# Mutations in a nanobody modelled against a Herbaspirillum ASCH domain-containing protein

The target is an ASCH domain-containing protein from Herbaspirillum.

Target sequence: MSILVLNLKRIYFDSIRIGTKGEEYRLCTPYWQKRLAGRDYDAIEIRLGYPANHELEKIMLFAWHGYRRTKLTHPHFGPEEVEVYAIDLSERLS

Starting nanobody, numbered sequentially along the chain: QVQLVESGGGSVQAGGSLRLSCAASGTLSSGATMGWFRQAPGKEREGVAALTRLSGYTYYADSVKGRFTVSLDNAKNTVYLQMNSLKPEDTALYYCAADDDEPVFLLLQGLYDYWGQGTQVTVSA

Predicted starting complex, target first:
């Protein structure tokens, strides 16, 4: 069983938990390319920060549906586009 | 809690070099990002350089590319900014910043949770 573990800040974790955020972004770097390209994970584990094992309310499990490559901008802080992997979080398992 | 303490600031003539250090006390996550920002008098604070711990990615503002190098010593929880070929326009208060996550917009100051108090760099003509 292979699990992709992603650690998130509270604001992003909460947005995913309530359903307003359906993807998680990572920079297109060699590190993330190795972790994502050609991989067939069994699930994604979304963690609020770095919880202890017994802090189950800080952990969500999602089905792995792959990722897409896209570009993001931030209208308030600059025009520069950033290339990211957008990891699909459309199907929560637990 | 993370506290950041900058050091290494000072006065140099144009063309000189300085190396800034930022020691982090406390525990930063393995996925942390560390960055340098600067603010000249009367100007908005701007991003200078950032380094991601997990992916090893570095990013630089165009104004400092080729002159400044950011690096990390994981054993000491210390990030460095090597500043070469300094210009008078590099004169500013330099802040170290850190975040427990890897933001996709590395030079956006609003995405950093921890900040140092700054170290002054003055470059004279």
């Amino acid at each position: 069983m292979s699990i992709l573990v992603l650690n998130l800040k509270r604001i992003y974790f909460d947005s995913i938990r309530i359903g307003t955020k359906g993807e998680e972004y990572r920079l297109c770097t060699p590190y993330w390319q190795k972790r994502l390209a050609g991989r067939d994970y069994d699930a994604i584990e979304i963690r609020l920060g770095y919880p202890a094992n017994h802090e189950l309310e800080k952990i969500m499990l999602f089905a792995w549906h792959g990722y897409r490559r896209t570009k993001l901008t931030h209208p308030h802080f600059g025009p520069e586009e950033v290339e990211v992997y957008a990891i699909d979080l459309s199907e929560r398992l637990s | 809690q993370v506290q950041l303490v900058e050091s290494g600031g000072g006065s140099v003539q144009a063309g000189g070099s300085l190396r800034l250090s930022c020691a982090a006390s406390g525990t930063l996550s393995s996925g942390a990002t560390m960055g340098w920002f600067r603010q000249a008098p009367g100007k908005e604070r701007e991003g200078v350089a950032a380094l991601t711990r997990l992916s090893g990615y570095t990013y630089y503002a165009d104004s400092v590319k080729g002159r400044f190098t950011v690096s990390l010593d994981n054993a000491k929880n210390t990030v460095y900014l090597q500043m070469n070929s300094l210009k008078p326009e590099d004169t500013a208060l330099y802040y170290c910043a850190a975040d427990d996550d890897e933001p996709v917009f590395l030079l956006l100051q609003g995405l950093y949770d921890y900040w140092g108090q700054g170290t002054q760099v003055t470059v004279s003509a």

All structures and binding changes come from a computer model's assessment of each mutant's interface, and none is measured.

1. Arginine in place of Ser30, in the nanobody's CDR1, is expected to give a stronger binder and is carried forward. Both side chains only graze target Tyr50, and nanobody Leu111 loses a backbone hydrogen bond to target Lys9, so the contacts do not explain the gain.

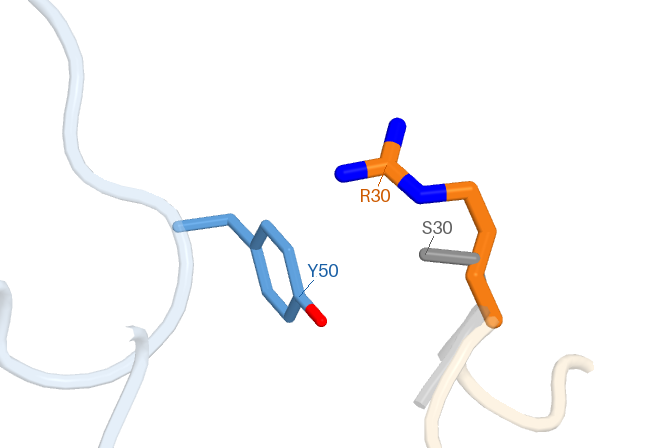
Arginine (orange) in place of Ser30 (gray), with target Tyr50 (blue). The close-ups each come from a single predicted structure, whose polar contacts are dashed; the text counts only contacts that most of the models share.

2. With tyrosine in place of Asp99 in CDR3, the mutant is expected to be a weaker binder than the best design so far. Aspartate forms a salt bridge with target Lys9, which neutral tyrosine cannot do. That may contribute here, but the mutant cannot be placed reliably on the target.

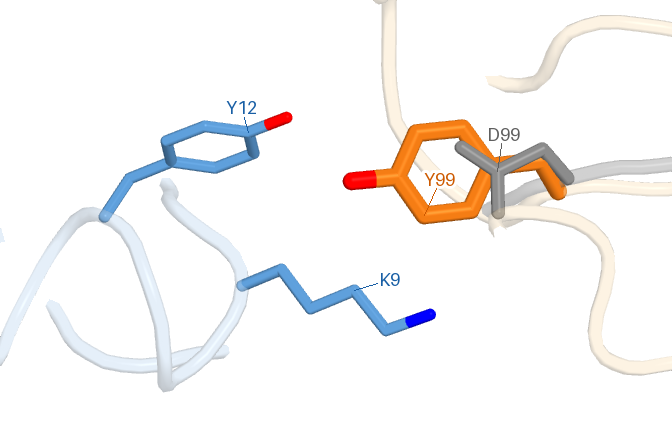
Tyrosine in place of Asp99, with target Lys9 and Tyr12.

3. Phenylalanine in place of Asp101 in CDR3 yields a stronger predicted binder and is kept. Aspartate touches only Lys9 of the target, whereas the ring lies against Asn7, Leu8, Lys9, Gly49 and Tyr50. A large nonpolar side chain appears to suit this site by spanning two target segments. Elsewhere, nanobody Ser29 and Ser55 gain hydrogen bonds, while Ser55 and Val104 give up some packing.

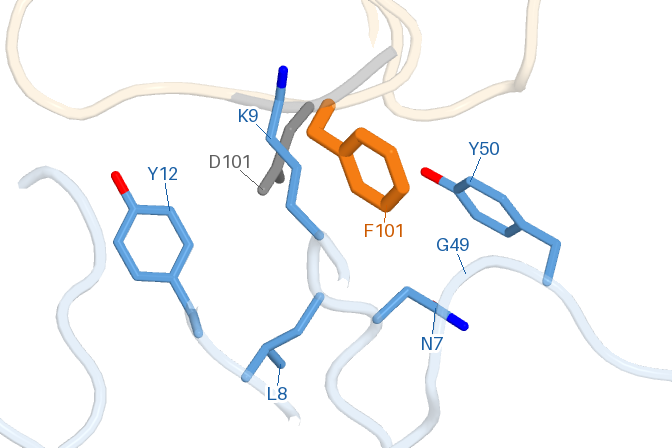
Phenylalanine in place of Asp101, with target Asn7, Leu8, Lys9, Gly49 and Tyr50.

4. Glutamine in place of Tyr57 in CDR2, together with arginine in place of Asp99, is expected to make a much weaker binder. Tyr57 rests on target Leu27 and Thr29, and Asp99 pairs with target Lys9. Losing the ring and bringing two positive charges together could each hurt, but the mutant's position is uncertain and the effects cannot be separated.

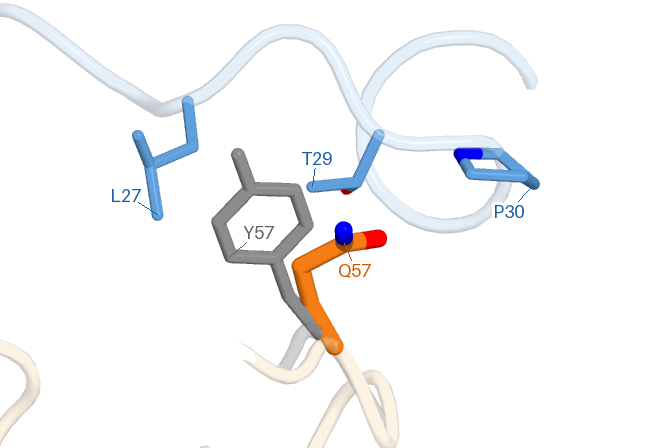
Glutamine in place of Tyr57, overlaid on the earlier design's pose, with target Leu27, Thr29 and Pro30.

5. Aspartate in place of Ser55 in CDR2 leaves predicted binding about the same, and serine stays. Serine hydrogen-bonds to target Thr29 and Trp32, while aspartate leans on target Tyr31 and hydrogen-bonds to its backbone. One set of polar contacts may roughly offset the other.

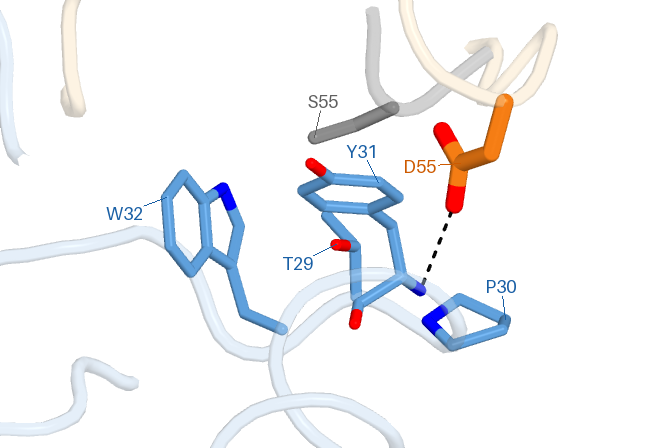
Aspartate in place of Ser55, with target Thr29, Pro30, Tyr31 and Trp32.

6. The CDR3 mutant with aspartate in place of Glu102 and tyrosine in place of Leu107 is expected to be a far weaker binder. Glu102 contacts target Leu27 and hydrogen-bonds to target Trp32, while Leu107 meets target Phe77. The shorter acid may not reach, or the tyrosine may crowd its site, but no dependable structure is available to decide.

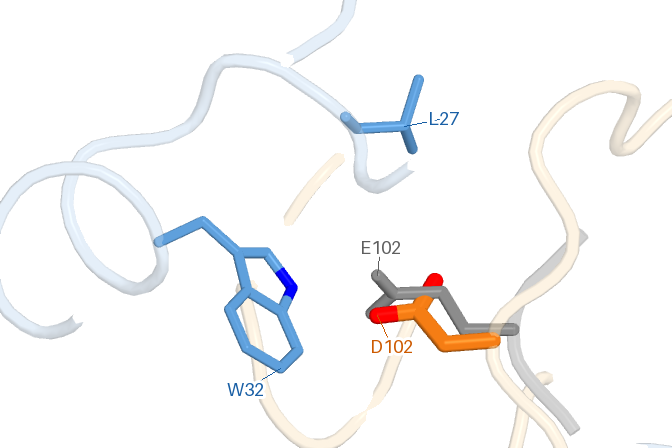
Aspartate in place of Glu102, with target Leu27 and Trp32.

7. Asparagine in place of Phe105 in CDR3 gives a weaker predicted binder. The ring sits among target Leu72, Thr73, His74, Phe77 and Val82, whereas asparagine makes only a hydrogen bond to the Phe77 backbone. That bond probably cannot make up for uncovering a largely nonpolar patch.

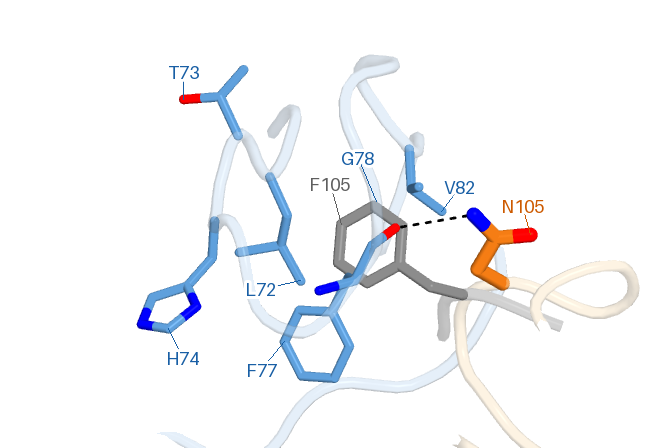
Asparagine in place of Phe105, with target Leu72, Thr73, His74, Phe77 and Val82.

8. With leucine in place of Phe101, a weaker binder is expected. Leucine retains contact with target Asn7, Leu8, Lys9 and Tyr50 but misses Gly49. Hydrophobic character alone seems insufficient, and the broad, flat ring may cover this surface better.

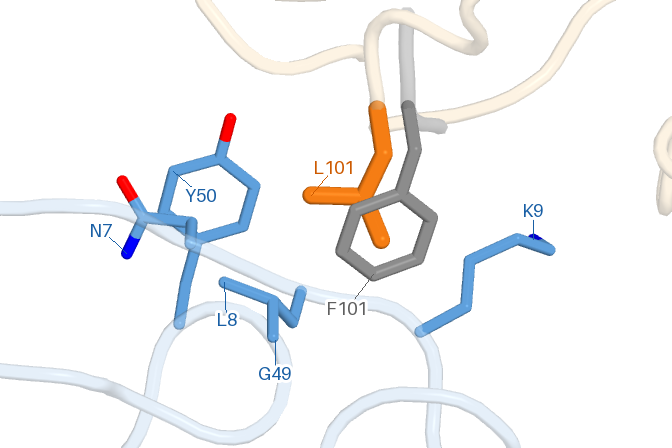
Leucine in place of Phe101, with target Asn7, Leu8, Lys9, Gly49 and Tyr50.

9. Glutamate in place of Gly31 in CDR1 and lysine in place of Asp100 in CDR3 together leave expected binding essentially unchanged, and neither is kept. Glutamate hydrogen-bonds to target Tyr50, which glycine only brushes. However, the bonds to Tyr50 from nanobody Ser29 and the backbone at position 100 disappear, suggesting an even trade.

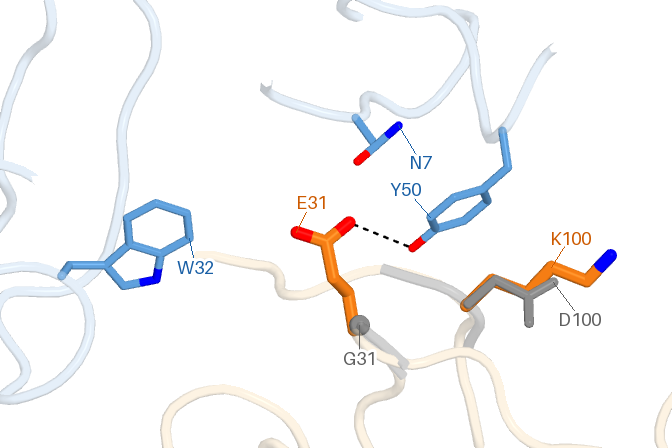
Glutamate in place of Gly31 and lysine in place of Asp100, with target Asn7, Trp32 and Tyr50.

10. Methionine in place of Ser55 is predicted to weaken binding. It lies against target Thr29, Tyr31 and Trp32 without serine's hydrogen bonds. Those bonds also vanish in mutants 5 and 9 at no net cost, so methionine's bulk may be part of the problem.

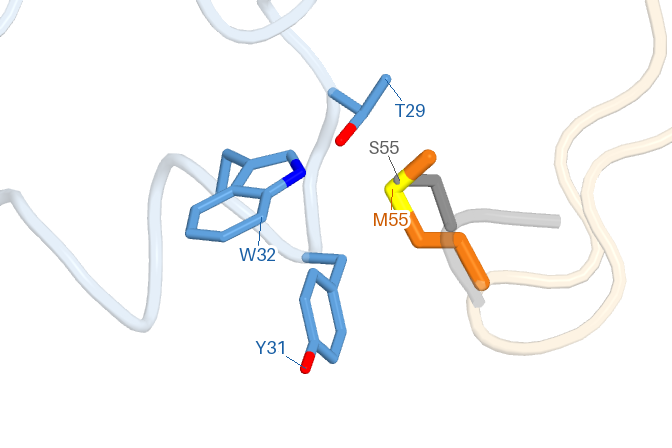
Methionine in place of Ser55, with target Thr29, Tyr31 and Trp32.

11. With alanine in place of Leu108 and isoleucine in place of Leu111, both in CDR3, the nanobody is expected to bind about as well, and the leucines stay. Alanine loses target His76 but still touches His74 and Phe77. Position 111 keeps its hydrogen bond to target Lys9, a backbone contact that plausibly depends little on the side chain.

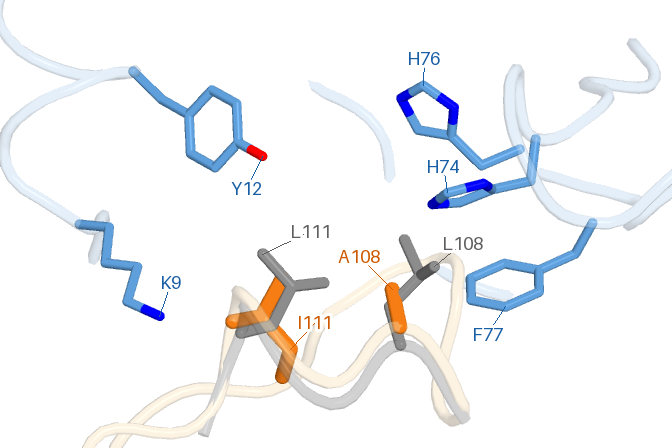
Alanine in place of Leu108 and isoleucine in place of Leu111, with target Lys9, His74, His76 and Phe77.

12. Tyrosine in place of Leu54 in CDR2 is expected to produce a weaker binder. Leucine sits against target Tyr31, whereas tyrosine scarcely meets it. The larger, more polar side chain apparently fits this spot less well, despite having an aromatic neighbor.

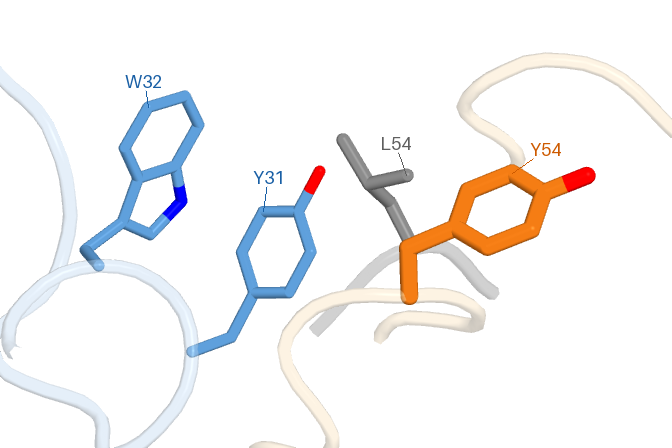
Tyrosine in place of Leu54, with target Tyr31 and Trp32.

13. Leucine in place of Phe105 lowers predicted binding strength. It keeps target His74, Phe77 and Val82 but loses Leu72 and Thr73. Taken with the asparagine mutant, this suggests that the patch needs the ring's size and shape as well as its nonpolar character.

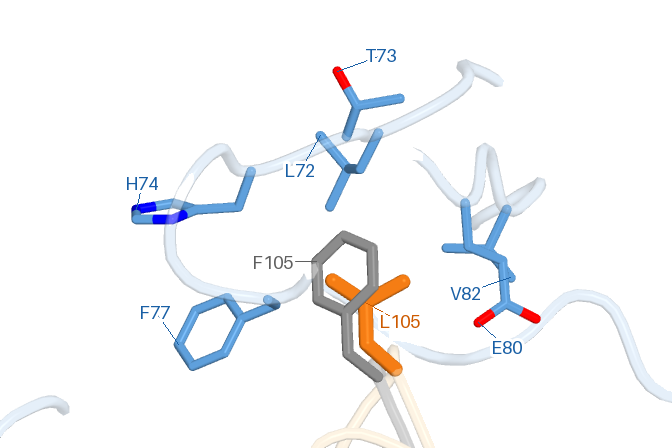
Leucine in place of Phe105, with target Leu72, Thr73, His74, Phe77 and Val82.

14. Lysine in place of Arg30 makes no appreciable difference to expected binding, and arginine remains. Neither positively charged side chain holds a consistent target contact in this comparison.

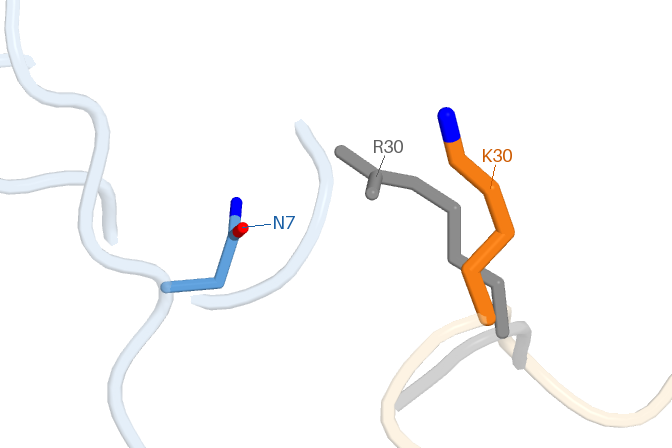
Lysine in place of Arg30, with target Asn7.

15. The CDR3 mutant with tyrosine in place of Asp99 and isoleucine in place of Val104 is expected to be a much stronger binder and becomes the best design so far. Tyrosine exchanges the salt bridge with target Lys9 for packing against it. Valine touches target Val82 and Val84, while isoleucine, one carbon larger, also reaches Tyr25, Arg26, Leu27 and Leu72, plausibly filling the site better. Tyr99 alone was unfavorable in mutant 2, but that design lacked Phe101 and Ile104 is not tested alone, so the gain belongs to the pair.

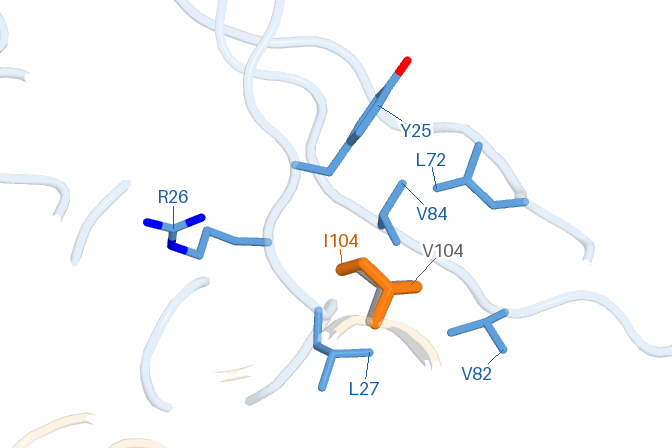
Isoleucine in place of Val104, with target Tyr25, Arg26, Leu27, Leu72, Val82 and Val84.

16. Leucine in place of Phe105, now alongside Tyr99 and Ile104, gives a far weaker predicted binder. Of the ring's target partners, only Phe77 remains, and nanobody Leu108 also loses target His74. This wider loss of packing may explain why the penalty exceeds that in mutant 13.

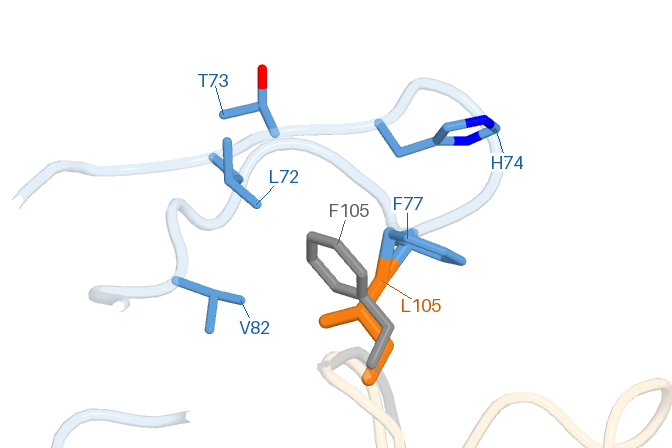
Leucine in place of Phe105, with target Leu72, Thr73, His74, Phe77 and Val82.

17. With aspartate in place of Ser55 and methionine in place of Leu106 in CDR3, a much weaker binder is expected. Aspartate stays against target Tyr31 and hydrogen-bonds to Thr29, but serine's bond to Trp32 is lost. Methionine settles against target Leu27, which leucine only skims. These modest shifts do not account for the size of the drop.

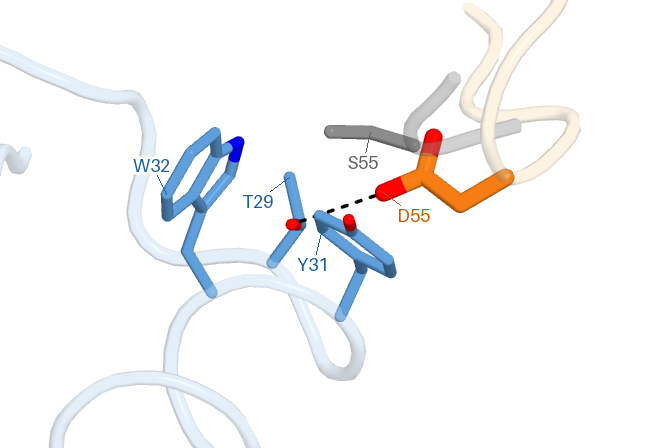
Aspartate in place of Ser55, with target Thr29, Tyr31 and Trp32.

18. Aspartate in place of Ser55, on its own, is expected to give a weaker binder. The hydrogen bond again moves from target Trp32 to Thr29. The milder loss suggests that Met106 adds to the penalty in mutant 17 despite its closer contact. Aspartate was tolerated in mutant 5, so its effect seems to depend on the rest of the interface.

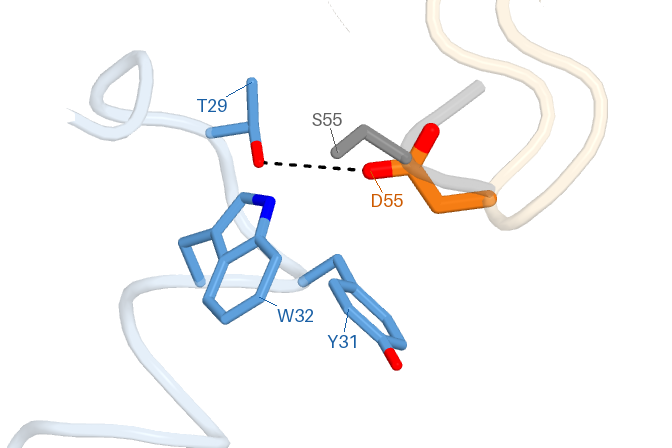
Aspartate in place of Ser55, with target Thr29, Tyr31 and Trp32.

19. Lysine in place of Leu54, combined with glutamate in place of Leu111, sharply weakens predicted binding. Leu54 contacts target Tyr31 and Trp32, and lysine keeps only Tyr31. Position 111 remains at the fringe of target Lys9, with glutamate also grazing Tyr12. A charge may suit the aromatic surface beside position 54 poorly, but either mutation could be responsible.

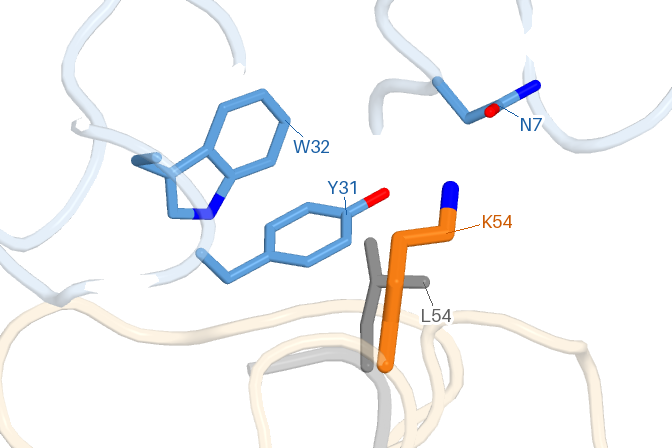
Lysine in place of Leu54, with target Asn7, Tyr31 and Trp32.

The best design overall is mutant 15, which has a confidently modelled interface and is expected to be a much stronger binder than the starting nanobody. It carries arginine in place of Ser30, tyrosine in place of Asp99, phenylalanine in place of Asp101 and isoleucine in place of Val104.

Final sequence: QVQLVESGGGSVQAGGSLRLSCAASGTLSRGATMGWFRQAPGKEREGVAALTRLSGYTYYADSVKGRFTVSLDNAKNTVYLQMNSLKPEDTALYYCAAYDFEPIFLLLQGLYDYWGQGTQVTVSA

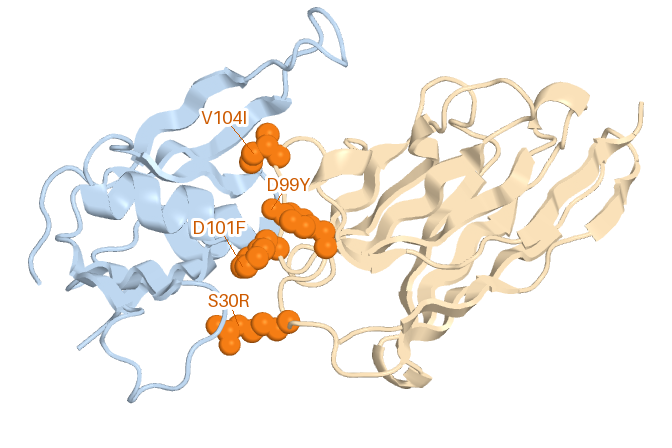
The final complex, with the target in pale blue, the nanobody in pale orange and the mutated side chains as orange spheres.

Against this target, the predictions favor an interface carried by well-fitted nonpolar side chains in CDR3. Phenylalanine is preferred to leucine both at nanobody position 101, spanning target Asn7 to Lys9, Gly49 and Tyr50, and at 105, covering the patch around target Leu72, His74 and Phe77. Isoleucine at 104, reaching from target Tyr25 and Leu27 to Val82 and Val84, is favored together with tyrosine at 99 against target Lys9. Around this core, the predictions favor leucine at 54 and a small, neutral serine at 55 beside target Tyr31 and Trp32. Arginine or lysine serves at 30, and in the final model arginine contacts target Asn7 and Tyr50.

The predictions argue against shrinking either phenylalanine, placing tyrosine at 54, or using methionine or aspartate at 55. They also support keeping nanobody Tyr57, Glu102, Leu106 and Leu107, though less firmly, because each is changed only alongside another mutation.